Minibinder variants against a PilZ domain-containing protein

The target was a PilZ domain-containing protein from Pseudomonadota, possibly a single domain of a longer chain. Its site was mostly helical, an isoleucine-rich surface bordered by glutamates, arginines and lysines.

Target sequence: MLTDARLNRNSYQPRVGSISPPMPPGQSIDFKNELLVGFIKHPDRFPLQIRRLHFWERTKIKVSETSNIGLTFSSDEYQKPGGILEITIPMRIETHRFLGKTVMVKETHNDYEIGIRLLNAEDSQKLRIVEQICHIELYLNDKRYKEGPFLSREKLTEEWISLYASSFPKN

Starting binder, 69 residues: MSEEEREVYRAAALVMRKYLETAGPQSPEERELLEALRRARGDEVVEAGEEVARLYGRGFEFLRALFLD

All structures and changes in binding described here were computed, and none was measured.

In the starting model, binder Tyr19 and Thr22 in helix 1 lay against target Ile161, and binder Tyr56 in helix 3 met target Gln125 and Ile129. Binder Phe62 and Leu66 in helix 4 rested on target Ile133. Each variant was made from the best design so far, the incumbent, and compared with it. Mutations were always in the binder.

With Leu14 to Arg in place, the starting design was predicted to be far outperformed. Leu14, in helix 1, had no steady contact, whereas the arginine formed a salt bridge with target Glu154. The pose shifted: binder Val15 reached target Glu154, binder Tyr19 reached target Ala165, and binder Lys18 traded its salt bridges with target Glu154 and Glu158 for a hydrogen bond to Ser162. The gain may have reflected both the new charge pair and the new seating. This variant became the incumbent.

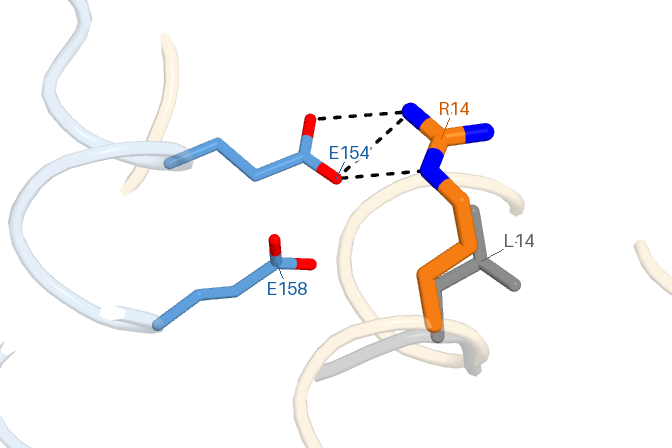
Leu14 to Arg near target Glu154 and Glu158, with the old binder laid onto the new pose, the old side chain gray, the new one orange and target residues blue. Only one of the repeated predictions is pictured each time, with dashes for its possible hydrogen bonds; some don't hold up in repeat predictions, and the text doesn't count them.

Lys18 to Leu amounted to a predicted upgrade to binding. The helix 1 lysine had lain against target Glu158 and hydrogen-bonded to Ser162. Leucine gave up that bond, kept Glu158 and added target Ile161, suggesting that nonpolar packing was worth more here than an unpaired charge. Leu18 was carried forward with Arg14.

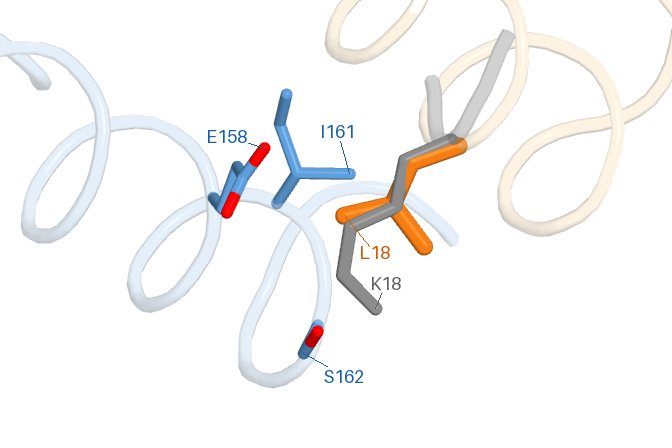
Lys18 to Leu, with target Glu158, Ile161 and Ser162.

In the Asp69 to Glu mutant, modelled binding was about preserved. The terminal aspartate had made a salt bridge with target Arg92 and a backbone hydrogen bond to Arg144, while the longer glutamate only grazed target Arg144 and Arg153. Those particular bonds therefore seemed dispensable, at least while the residue remained acidic. The incumbent stayed.

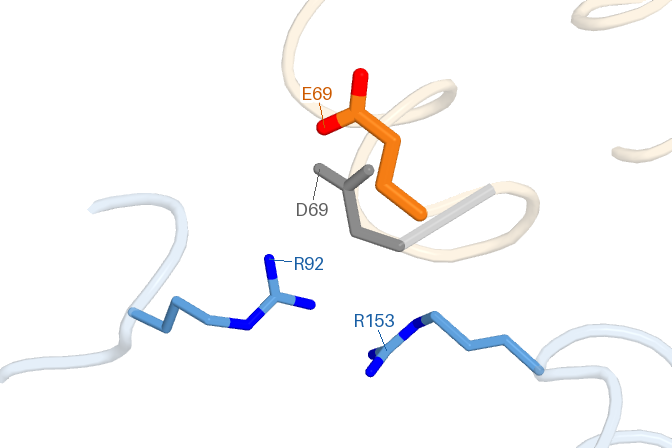
Asp69 to Glu, with target Arg92 and Arg153.

Versus the incumbent, the Leu66 to Glu variant was predicted to be a much weaker binder. The backbone hydrogen bond from this helix 4 position to target Arg153 gave way to simple packing, and neighboring binder Ala65 lost its own bond to that arginine. Glutamate formed no salt bridge in return, so it may have disturbed the local fit without compensation. Leucine was retained.

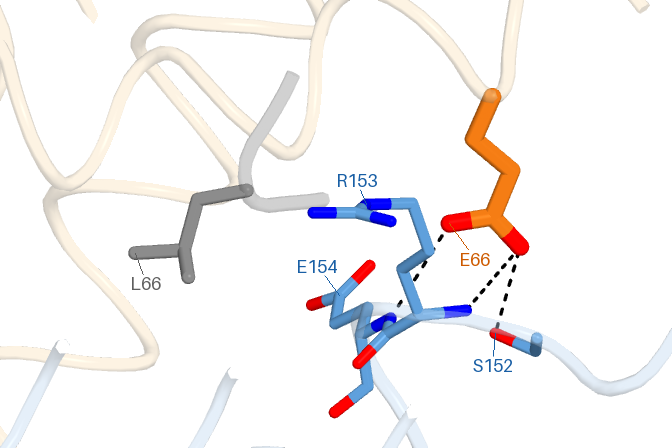
Leu66 to Glu, with target Ser152, Arg153 and Glu154, and the old binder laid onto the new pose.

When Gln26 to Asp went ahead, the incumbent remained by far the better predicted binder. Gln26, in the loop after helix 1, had rested against target Lys170. Aspartate paired with target Arg128 instead, and binder Arg14 gained a salt bridge with target Glu158. However, binder Thr22 left target Ile161 and binder Arg58 lost its bridge to target Glu94. The new charge pairs apparently did not repay the disruption.

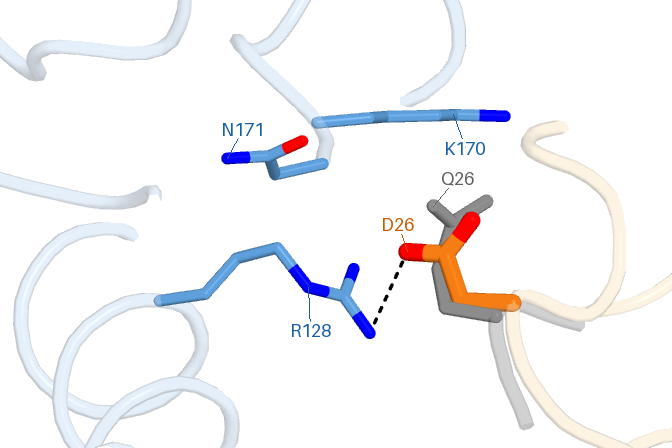
Gln26 to Asp, with target Arg128, Lys170 and Asn171.

Ala23 to Phe counted as a large downgrade to computed binding and was dropped. The helix 1 alanine had sat against target Ala165, with a backbone hydrogen bond to Lys170. The variant could not be placed reliably on the target, so its contacts were unknown. A ring was plausibly too bulky for a spot where two alanines had met.

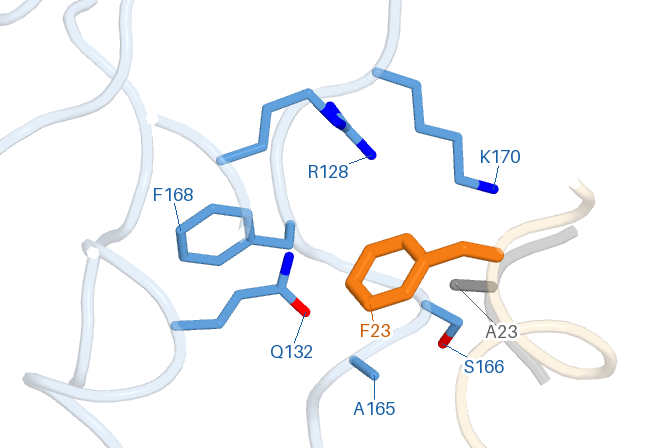
Ala23 to Phe, with target residues including Gln132, Ala165 and Lys170.

The Glu61 to Trp mutant had diminished predicted binding and was not kept. Both side chains merely brushed target Ile93 from helix 4, so the large ring gained no real packing. Elsewhere, binder Val15, Phe62 and Leu66 lost contacts with target Glu154, Ile93 and Arg153, respectively. The contacts at position 61 itself did not explain the decline.

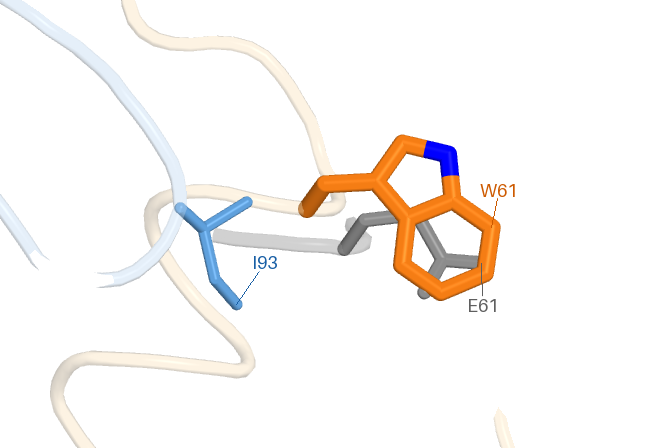
Glu61 to Trp, with target Ile93.

Against the incumbent, the Val15 to Lys variant was expected to bind far more weakly. Valine, in helix 1, had nestled against target Glu154 and Glu158. Lysine might seem a natural partner for these acids, but no dependable pose emerged. One reading was that the space suited a compact side chain better than a long, charged one. Valine stayed.

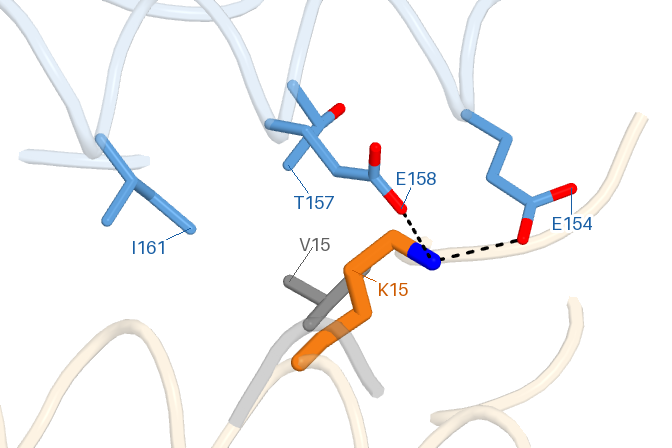
Val15 to Lys, with target Glu154, Thr157, Glu158 and Ile161.

With Leu66 to Tyr in place, the incumbent was still predicted to be much the better binder. Tyrosine reached target Ile133 but lacked leucine's backbone hydrogen bond to target Arg153, and binder Phe62 exchanged contact with target Ile93 for His96. Since glutamate had also lost that bond, leucine's size and shape may have helped seat the end of helix 4.

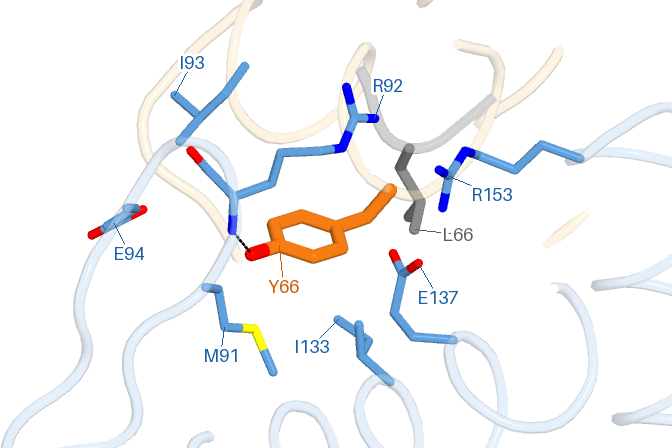
Leu66 to Tyr, with target residues including Ile93, Ile133 and Arg153.

Ala11 to Asn came out as a downgrade to modelled binding and was set aside. Alanine, in helix 1, had scarcely reached target Glu154. Asparagine pressed against it while binder Val15 lost contact with it, and binder Ala65 lost its backbone bond to target Arg153. The larger residue may have nudged the binder out of position, despite a new salt bridge between binder Arg14 and target Glu158.

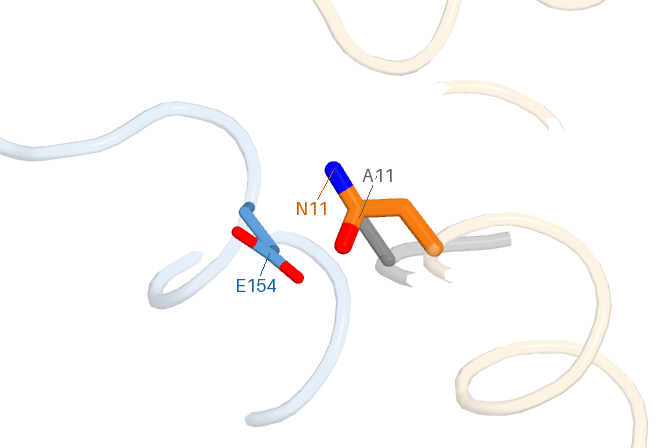
Ala11 to Asn, with target Glu154.

In the Asp69 to Arg mutant, predicted binding was diminished. The backbone hydrogen bond to target Arg144 survived, but the salt bridge with target Arg92 did not. Glutamate had lost that bridge without a penalty, so the likelier cost was placing a positive charge among the target's arginines. Asp69 was retained.

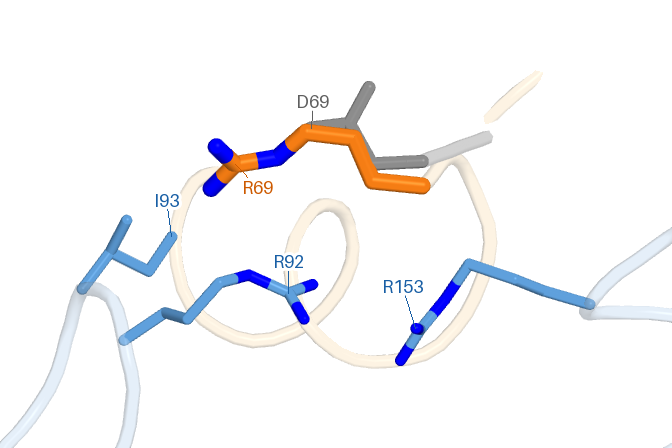
Asp69 to Arg, with target Arg92, Ile93 and Arg153.

Compared with the incumbent, the Ala23 to Ile variant was computed to be a far weaker binder. Isoleucine still touched target Ala165, but the backbone hydrogen bond to target Lys170 disappeared, as did binder Gln26's contact with that lysine. Together with the phenylalanine result, this suggested that a close approach here needed a small side chain. Alanine stayed.

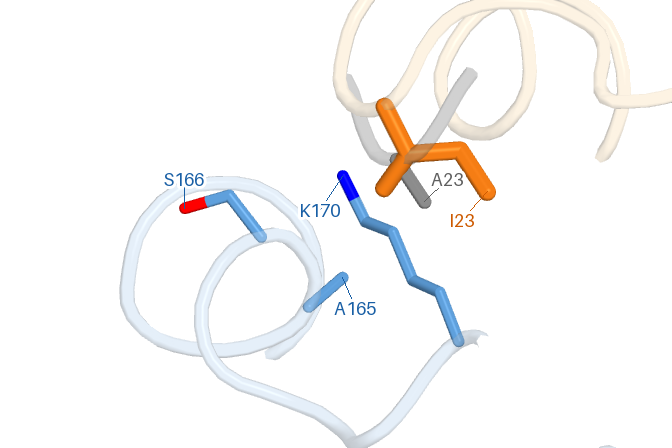
Ala23 to Ile, with target Ala165, Ser166 and Lys170.

When Tyr19 to Leu went ahead, the incumbent kept a wide lead in predicted binding. The helix 1 tyrosine had spanned target Ile129, Gln132, Ile161 and Ala165 and hydrogen-bonded to Gln132. Leucine kept only the packing against Gln132 and Ile161. The ring's reach and its hydroxyl probably both mattered, though this mutation did not separate them, and new contacts from binder Gln26 and Ser27 did not make up the loss.

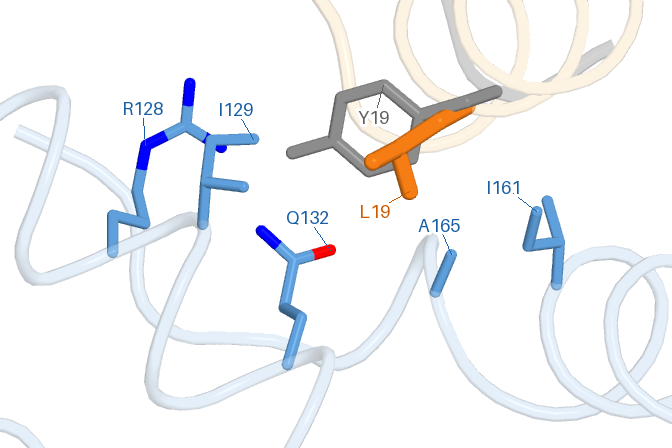
Tyr19 to Leu, with target Arg128, Ile129, Gln132, Ile161 and Ala165.

Ala65 to Leu was a roughly neutral mutation for predicted binding. Both residues, in helix 4, touched target Ile93 and made a backbone hydrogen bond to Arg92. Leucine found no new partner, and the backbone bonds from binder positions 65 and 66 to target Arg153 were lost. That this cost little suggested that losing those bonds could not alone explain the Leu66 results. The incumbent was unchanged.

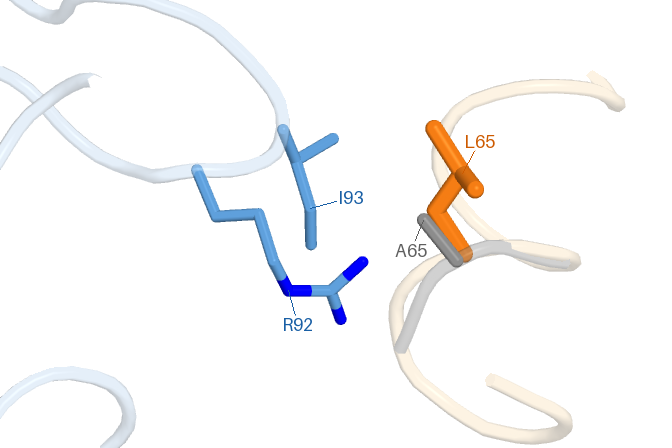
Ala65 to Leu, with target Arg92 and Ile93.

The Val15 to Arg mutant had greatly diminished binding in the prediction and was dropped. Arginine kept valine's contacts with target Glu154 and Glu158 and added a salt bridge to Glu154, while binder Leu66 lost its backbone bond to target Arg153. These contacts did not account for so large a fall. As with lysine, a long cation seemed unsuitable, perhaps because binder Arg14 already served Glu154.

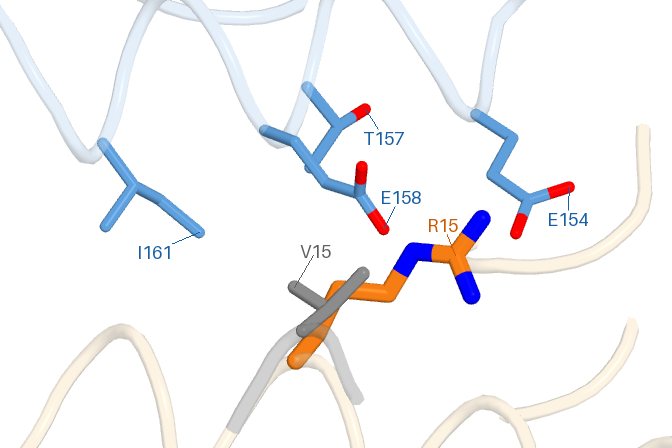
Val15 to Arg, with target Glu154, Thr157, Glu158 and Ile161.

Versus the incumbent, the Arg58 to Phe variant was predicted to be a much stronger binder. Arg58, in the loop before helix 4, had formed a salt bridge with target Glu94 but sat close to the like charge of target Lys126. Phenylalanine settled against target His96, Lys126, Ile129, Val130 and Ile133, and binder Tyr56 gained a backbone hydrogen bond to Lys126. Covering this largely nonpolar patch and removing the repulsion probably outweighed the lost bridge. The mutation was kept.

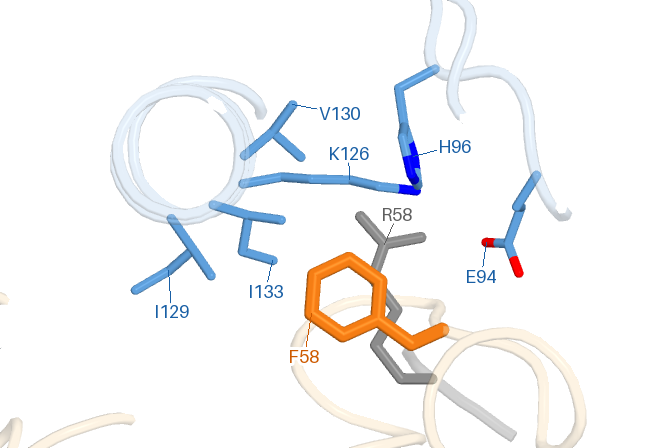
Arg58 to Phe, with target Glu94, His96, Lys126, Ile129, Val130 and Ile133.

The best design of the series combined Leu14 to Arg, Lys18 to Leu and Arg58 to Phe. It was predicted to bind far better than the start, with a confidently modelled interface.

Final binder: MSEEEREVYRAAARVMRLYLETAGPQSPEERELLEALRRARGDEVVEAGEEVARLYGFGFEFLRALFLD

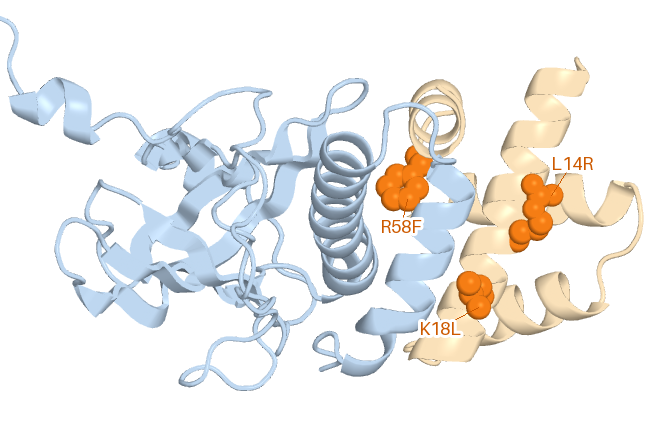
The whole final complex, with the target pale blue, the binder pale orange and the side chains that differ from the start as orange spheres.

Overall, the predictions favored nonpolar side chains over the target's isoleucines and a matching charge at the acidic edge. On the binder, that meant phenylalanine at 58 against target Ile129, Val130 and Ile133, leucine at 18 against target Ile161, tyrosine at 19 bonded to target Gln132, and arginine at 14 paired with target Glu154. Binder Tyr56 and Phe62 also contributed aromatic packing, though neither was varied.

The predictions also favored keeping the binder compact at Ala11, Val15 and Ala23, and retaining Gln26 and Leu66. Leucine at 65 and glutamate at 69 were tolerated without benefit. The changes to avoid were bulk at 23, long cations at 15, asparagine at 11, leucine at 19, aspartate at 26, tryptophan at 61, glutamate or tyrosine at 66, and arginine at 69. An added salt bridge was not enough by itself to improve predicted binding, and seemed to help only where the side chain also fitted its surroundings.